Biochemist: Which surface does this 94-residue minibinder cover on its target, ribosomal RNA large subunit methyltransferase J from Gammaproteobacteria?

The target sequence is: MLSYRHSFHAGNFADVLKHIVLVEIIQYLQQKPKPLDYIDTHSGAGLYNLNADTANKLSEHLGGIGKLDANDYPEVSRYFELVQQCDPSGELSFYPGSPLLAKQMLRQDDKSWLTELHPKDYQHLLNNMGSDRRIRVSQEDGLKRLMGLLPPQSRRALVLIDPSYEIKTEYQQVFDAIAKGYKKFATGVYALWYPVVERARIDRLDQQFIDSGIRNIQRFELGVSADSDEKGMTSSGMYVVNPPWKLMATMEAILPRLAEAVSVDNSLHYRCQTLVAE

The starting binder is: MTEEEHKEMIEYLRANLREILKMAKQASAMLEAQGGKDKEKVALFEDVQDKITELFAKILNFAEVKDDKERMRQYEELKALIEYLYSKNREILS

Predicted structure:
């Protein structure tokens, strides 16, 4: 397991998309009083100081969250509220990871199951989550832990899978984990983040989902520039299995504006699709 | 949380924030007086930023139990102190 420096990437265009989708799913599921289990397989540190490391020369958050004015996105106002709670200056000092976004939303009977394998990130995650009976933090393989957590006693879950993809077998591993999880708990909401570095890998992942027998899959993608095999991550996206009722309409409303805000090449790069119907 | 427990936590957080500020000011002044190396300034900056982040996380966790206007006022004061510390610490690099 290699060190992952998400602090250099926190609040970038990929985090914006991932976290909007995450918050919208949680918000929808919380309209009913039944408890929700949040499962985060690759949790990271949970809170990022955007200026803590002088080696961070790219300041990727300036091209992500830093391009956005919350007043332009009333459709997803909760995401911006949660981010702003963690950034008291309003000047992009801190940015919350998925664990802290979810924590701010937990109700009394909701639970978070957070896994992080990297020792330093695990210790930061522990410290950042504090003493909260609703939250369990574990240092282990998140995809293996997921299998032991499904089905939750609540019978309601959101699963976020968001590995670094530094190891290319992870593309297959995340598909396999969702397929296995779905067989164990078909009514769960599964959210899978993916980077577009090589489009062909994502085309293959698309085909795997289409051929899997898993139903009701939506996909939301945001990019800053056209696909390129030489520029690193130009886009990123979320597959959502069993998406909440209004998620597509919300994302259709905001994705064109998000794409315009983050574009570096005068074109809009986004996808908002039903990959597999109900 | 009782009122007494809440008051003790607020005082703890305030004291820690002010201690971090004092440490940063003293270290910055010492490095300037010695003609300190850029590596030493970077190390000090990063150490103080880590302490600020750690304490800010505790403030965020404390705020999740707030249902009280006075507690909200105290929470906002702690957030303002974090912002002040953040700003002062960046001066070490200049």
């Amino acid at each position: 397991m290699l060190s992952y420096r998400h602090s250099f990437h926190a609040g970038n265009f990929a985090d914006v998309l991932k976290h909007i989708v995450l918050v919208e799913i949680i918000q929808y599921l919380q309209q009913k009083p039944k408890p929700l289990d949040y499962i985060d397989t690759h949790s990271g540190a949970g809170l990022y100081n955007l200026n803590a490391d002088t080696a961070n020369k790219l300041s990727e958050h300036l091209g992500g969250i830093g391009k956005l004015d919350a007043n332009d996105y009333p459709e997803v106002s909760r995401y911006f509220e949660l981010v702003q709670q963690c950034d008291p200056s309003g000047e992009l000092s801190f940015y919350p990871g998925s664990p802290l976004l979810a924590k701010q939303m937990l109700r009394q009977d909701d639970k978070s199951w957070l896994t992080e394998l990297h020792p330093k990130d695990y210790q930061h995650l522990l410290n950042n989550m504090g003493s909260d009976r609703r939250i369990r933090v574990s240092q282990e393989d998140g995809l293996k832990r997921l299998m032991g957590l499904l089905p939750p006693q609540s019978r309601r879950a959101l699963v976020l899978i968001d590995p670094s993809y530094e190891i290319k077998t992870e593309y297959q591993q995340v598909f396999d984990a969702i397929a296995k999880g779905y067989k164990k708990f078909a009514t769960g909401v599964y959210a899978l983040w993916y980077p577009v570095v090589e489009r062909a890998r994502i085309d293959r992942l698309d085909q795997q989902f289409i051929d899997s027998g898993i139903r009701n899959i939506q996909r939301f993608e945001l990019g800053v520039s056209a696909d390129s095999d030489e520029k690193g991550m130009t886009s990123s996206g979320m597959y959502v299995v069993n998406p909440p009722w209004k998620l597509m309409a919300t994302m259709e409303a905001i994705l064109p504006r998000l794409a315009e805000a983050v574009s570096v090449d005068n074109s809009l790069h986004y996808r908002c699709q039903t990959l597999v119907a109900e | 949380m009782t009122e007494e427990e809440h008051k003790e936590m607020i005082e703890y957080l305030r004291a820690n924030l002010r201690e971090i500020l004092k440490m940063a000011k003293q270290a910055s002044a010492m490095l300037e007086a010695q003609g300190g190396k850029d590596k030493e300034k970077v190390a000090l900056f990063e150490d103080v930023q880590d302490k600020i982040t750690e304490l800010f996380a505790k403030i965020l966790n404390f705020a999740e139990v707030k249902d009280d206007k006075e507690r909200m006022r105290q929470y906002e004061e702690l957030k303002a102190l974090i912002e002040y510390l953040y700003s002062k610490n960046r001066e070490i690099l200049s």

Structural biologist: It covers a patch around target strand residues L47, N49 and F94, flanked by loops carrying T54 and P88 and helices carrying C86, K103 and N128. The structures and binding outcomes here are all computed, not measured.

Biochemist: What does F56Q do in binder helix 2?

Structural biologist: It brings a large predicted gain. Phenylalanine lies against target C86, P88 and F94. Glutamine keeps P88 and F94, adds L47 and hydrogen-bonds to the C86 backbone, so a slender side chain with a polar tip seems to suit this spot. The binder also shifts, bringing its L17 onto target P88 and F94 while losing some contacts with target T54. This becomes the running best.

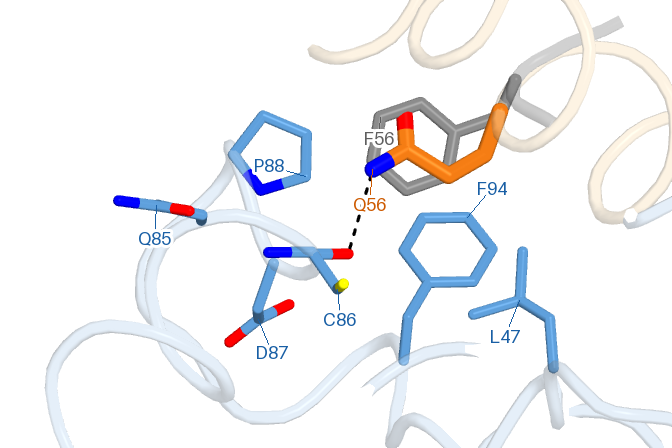
F56Q beside target L47, C86, P88 and F94, with the old side chain gray, the new one orange and target residues blue. In every panel, a dashed line is a polar contact in that particular model; the text goes by what most predictions agree on, which may be fewer bonds.

Biochemist: And L21K, in helix 1?

Structural biologist: Predicted affinity is far lower. Leucine covers target S93 and F94. Lysine still meets F94 and hydrogen-bonds to S93, but binder L17 and R18 lose their packing. A charge probably sits poorly beside that aromatic ring.

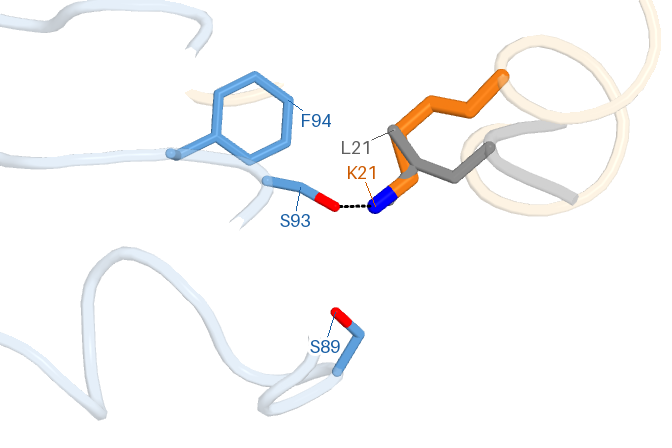
L21K with target S89, S93 and F94.

Biochemist: How does T53I fare in helix 2?

Structural biologist: It gives a large predicted loss. Threonine rests on target L47. Isoleucine also reaches target N49, but binder Q49 loses its backbone hydrogen bond to that residue. The extra bulk may disturb a close fit.

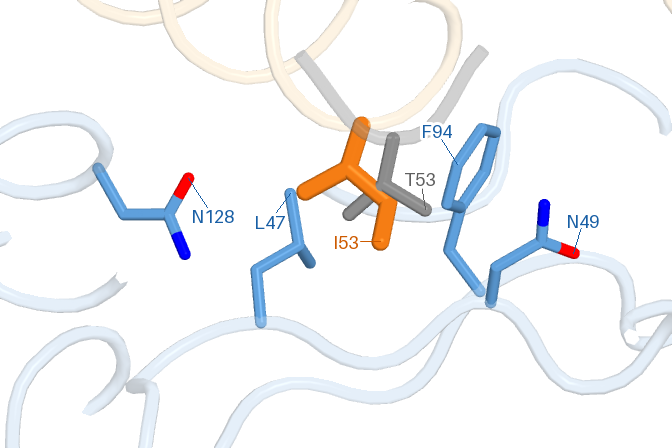
T53I with target L47, N49 and F94.

Biochemist: What about L17W/L60Y, across helices 1 and 2?

Structural biologist: Predicted affinity falls steeply. Binder L17 normally lies on target P88 and F94, and binder L60 on target C86. With both enlarged, no reliable binding arrangement emerges, so crowding is only a guess.

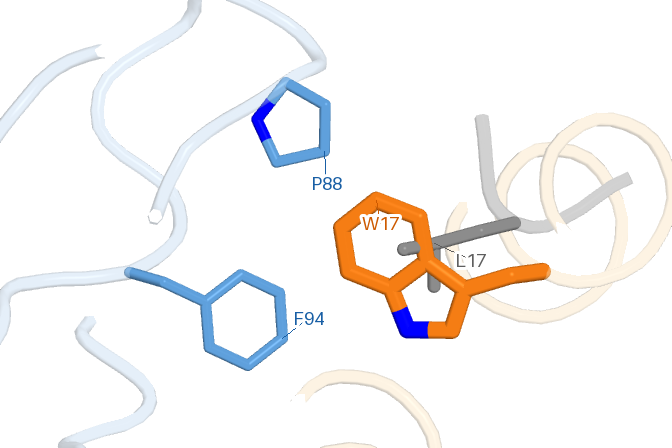
L17W with target P88 and F94.

Biochemist: What comes of F45H/Q56E/N61D, all in helix 2?

Structural biologist: A large predicted loss. Histidine gives up phenylalanine's contact with target T54. Glutamate keeps glutamine's packing but lacks its donor for the target C86 backbone. Aspartate trades hydrogen bonds to target K103 and the N128 backbone for a K103 salt bridge. Any of these could contribute.

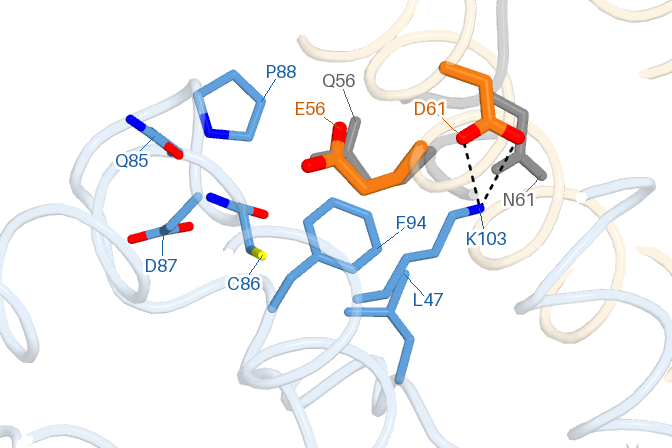
Q56E/N61D with target C86, P88, F94 and K103.

Biochemist: And E32I/T53I/N61G, in helices 1 and 2?

Structural biologist: Predicted affinity is much lower. Binder I32 settles against target T54, which glutamate only grazes, but glycine forfeits asparagine's bonds to target K103 and N128. Binder I53 again reaches target N49 as the neighboring backbone bond disappears. T53I is costly alone, so the others' shares are unclear.

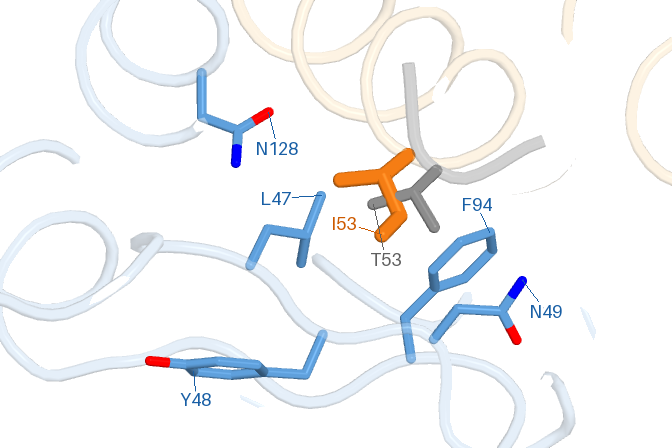
T53I with target L47, Y48, N49 and F94.

Biochemist: What does L17F/E32K do in helix 1?

Structural biologist: The predicted loss is large. Phenylalanine meets target P88 and F94 as leucine does, and lysine makes fuller contact with target T54 than glutamate. Binder L21 leaves target S93, while binder T53 gains contacts. That hardly explains such a drop.

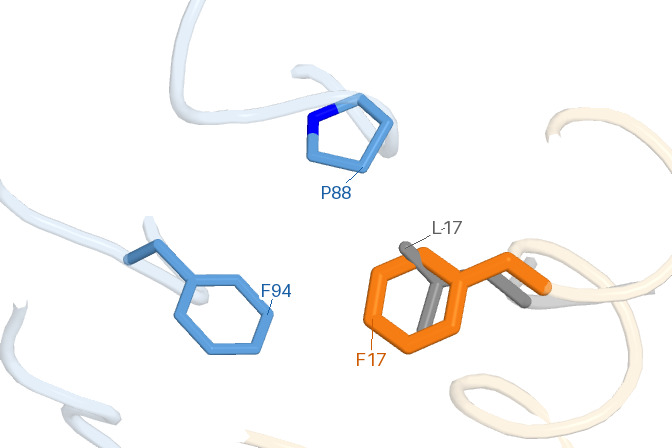
L17F with target P88 and F94.

Biochemist: How about T53F, in helix 2?

Structural biologist: Predicted affinity drops sharply. Threonine fits against target L47, whereas the phenylalanine design cannot be placed with confidence. Together with T53I, this suggests limited room.

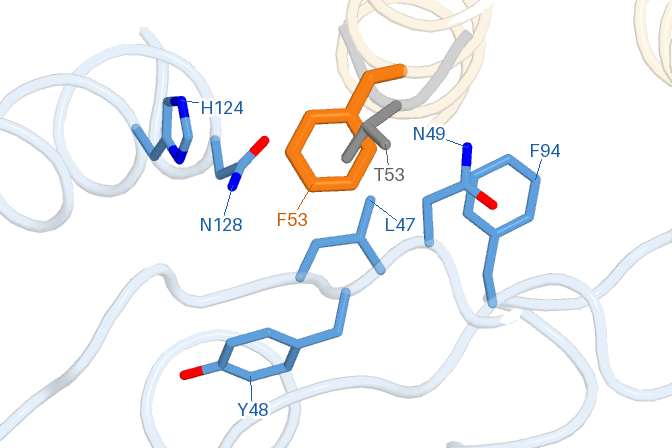
T53F with target L47, N49, F94 and H124.

Biochemist: And D50E/A57G, in the same helix?

Structural biologist: Predicted affinity is higher. Aspartate has no stable partner, but glutamate, one carbon longer, forms a salt bridge with target K120 and both touches and hydrogen-bonds to H124. Glycine loosens alanine's contact with target N128, and binder N61 gains a bond to the target N127 backbone. Longer reach plausibly helps, though neither mutation is isolated. Both enter the running best.

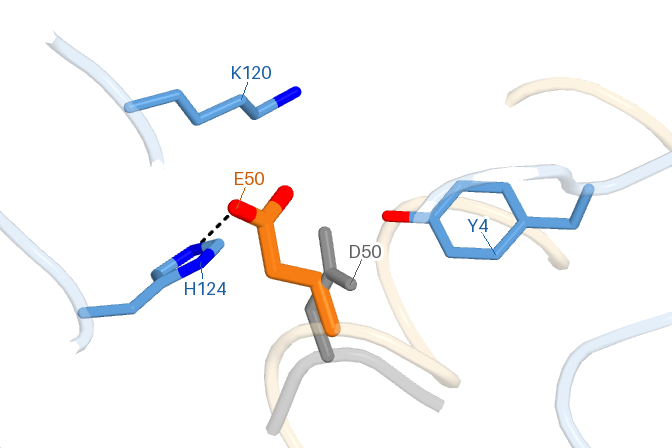
D50E with target Y4, K120 and H124.

Biochemist: What happens with E32L/F45Y/N89L, one in each helix?

Structural biologist: There is a predicted gain. Binder F45 only skims target A52 and T54 in the running best, whereas tyrosine, with its added hydroxyl, lies against T54 and hydrogen-bonds to it and the target N51 backbone. Binder Q49 and T53 also gain hydrogen bonds. Binder position 32 stays marginal, and 89 has no lasting contact either way. Tyrosine offers the most visible explanation, but credit belongs to the trio, which joins the running best.

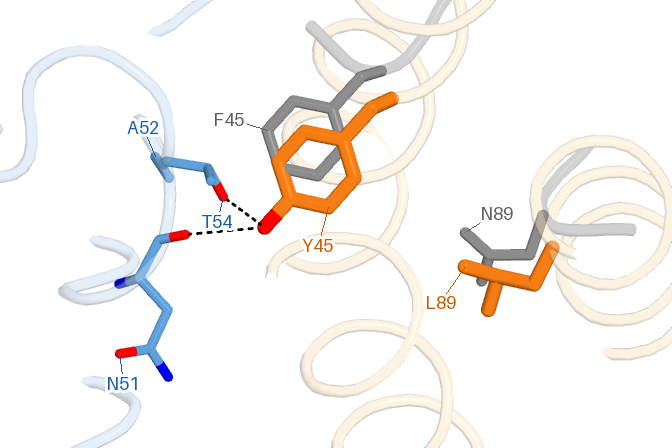
F45Y/N89L with target N51, A52 and T54.

Biochemist: What about L60I, in helix 2?

Structural biologist: Predicted affinity is essentially unchanged. Leucine brushes target L47, Q85, C86 and L100, and isoleucine just L47 and L100. Such light contact apparently tolerates either shape. The running best keeps leucine.

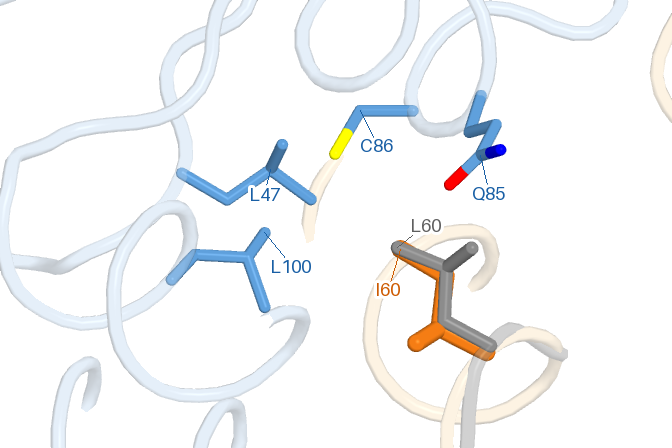
L60I with target L47, Q85, C86 and L100.

Biochemist: And V48I/Q56H, also in helix 2?

Structural biologist: That design shows a large predicted loss. Neither residue at binder position 48 engages the target steadily. Histidine preserves glutamine's packing and its bond to target C86, but binder L17 and I52 come off target F94. The bond alone seems insufficient, and the surrounding fit may matter too.

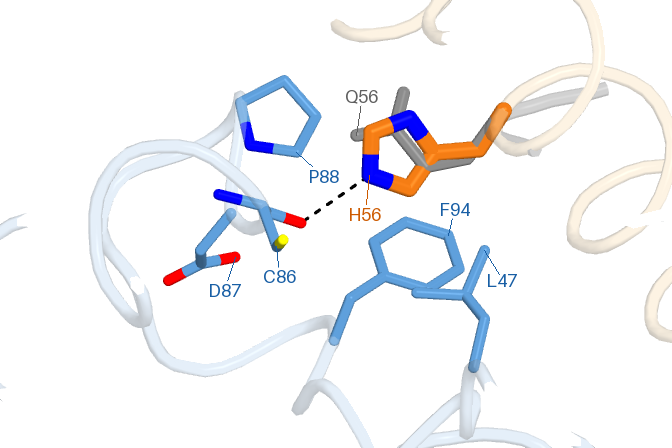
Q56H with target L47, C86, P88 and F94.

Biochemist: How does R18Y/N61S do, in helices 1 and 2?

Structural biologist: Its predicted affinity is far lower. Tyrosine leans on target S89, where arginine merely grazes P88. Serine loses asparagine's bonds to target K103 and the N127 backbone, perhaps because it is too short. Binder Y45 also loses its bond to target N51, and binder Q56 its contact with target P88.

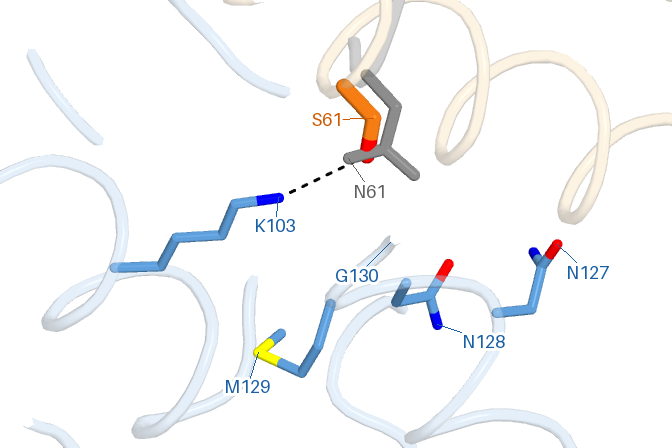
N61S with target K103, N127, N128 and G130.

Biochemist: What of I52V/N61D, in helix 2?

Structural biologist: A large loss is predicted. Valine retains isoleucine's contact with target F94. Aspartate forms a salt bridge with target K103 but cannot donate asparagine's bond to the N127 backbone, and binder E64 loses its own bridge to K103. The two acids may compete, although valine could share the blame.

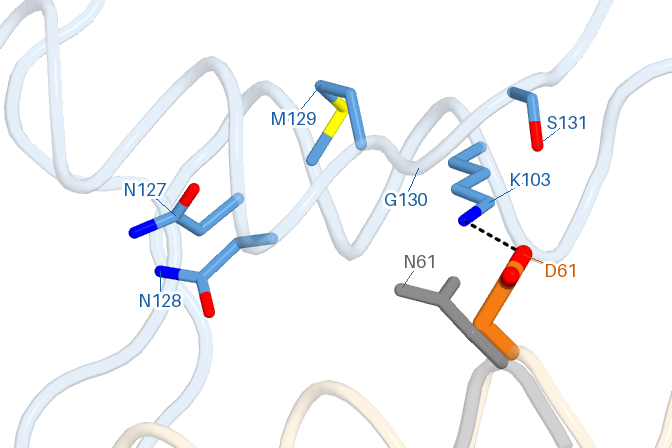
N61D with target K103, N127 and N128.

Biochemist: And R14Q/G36L, in helix 1 and the following loop?

Structural biologist: Predicted affinity is lower. Arginine rests against target P88, and the shorter glutamine loses that contact. Leucine adds only a glancing touch on target T54, and might strain a loop suited to glycine.

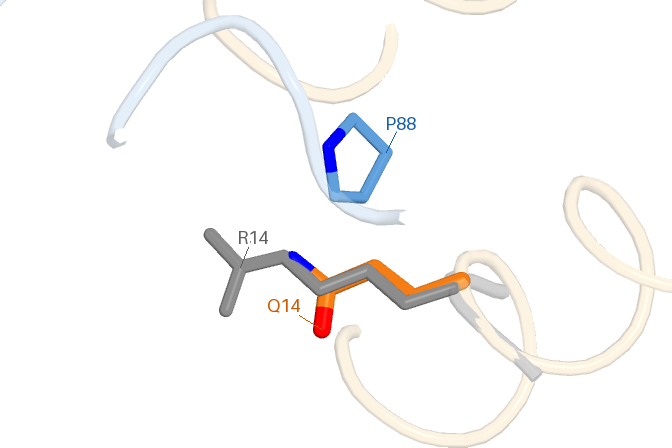
R14Q with target P88.

Biochemist: What does Y45L/N61H do in helix 2?

Structural biologist: It produces a predicted loss. Leucine scarcely reaches target T54 and lacks tyrosine's bonds to T54 and N51. Histidine lies against target G130 and S131 instead of bonding to K103 and N127. Nonspecific contact seems a poor substitute for those hydrogen bonds.

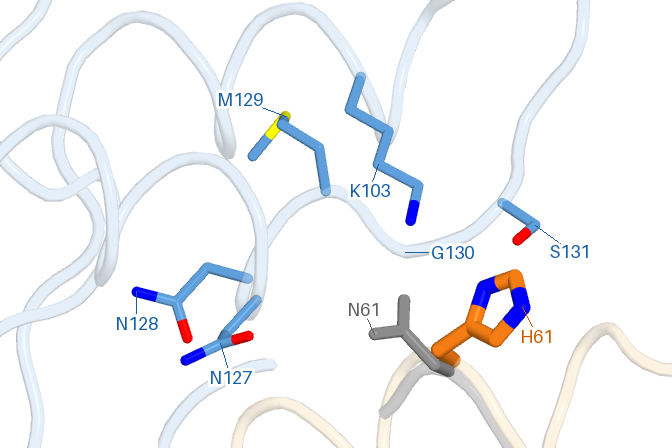
N61H with target K103, N127, G130 and S131.

Biochemist: How about Q49K, in helix 2?

Structural biologist: Predicted affinity goes down. Lysine keeps the backbone-mediated bonds with target N49 and N51 and lies against both, but loses glutamine's additional bond to N49. Binder T53 also parts from target N49, and binder Y45 switches its backbone partner from target N51 to A52. The amide probably helps organize this network.

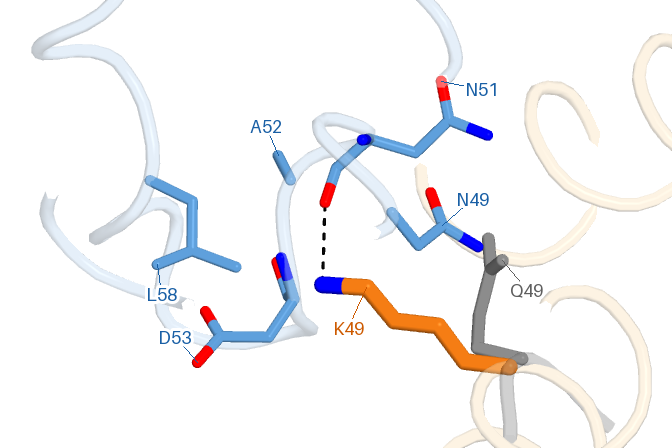
Q49K with target N49, N51 and A52.

Biochemist: Which design is best overall?

Structural biologist: The one carrying E32L/F45Y/D50E/F56Q/A57G/N89L, whose predicted affinity is far higher than the start's and whose interface is confidently modelled.

Its sequence is: MTEEEHKEMIEYLRANLREILKMAKQASAMLLAQGGKDKEKVALYEDVQEKITELQGKILNFAEVKDDKERMRQYEELKALIEYLYSKLREILS

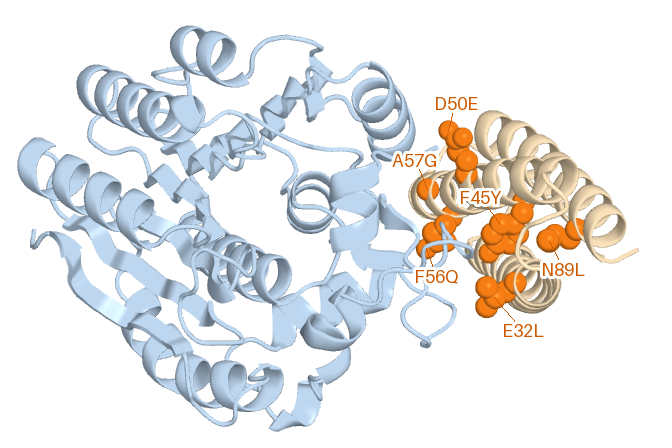
The final complex, with the target pale blue, the binder pale orange and side chains that differ from the start as orange spheres.

Biochemist: So what does this target want from a binder?

Structural biologist: The predictions favor nonpolar cover around target F94 and P88, supplied by binder L17, L21 and I52, with glutamine at 56 both packing there and bonding to the target C86 backbone. They favor a compact threonine at binder position 53 and glutamine at 49, facing target N49. On evidence from combined mutations, they also favor tyrosine at 45 for target N51 and T54, glutamate at 50 for target H124, and asparagine at 61 for target K103 and N127.

They disfavor lysine at binder positions 21 and 49 and extra bulk at 53. Less certainly, since these changes never come alone, they argue against aromatic rings at 17 and against replacing the neutral amides at 56 and 61 with acids or histidine.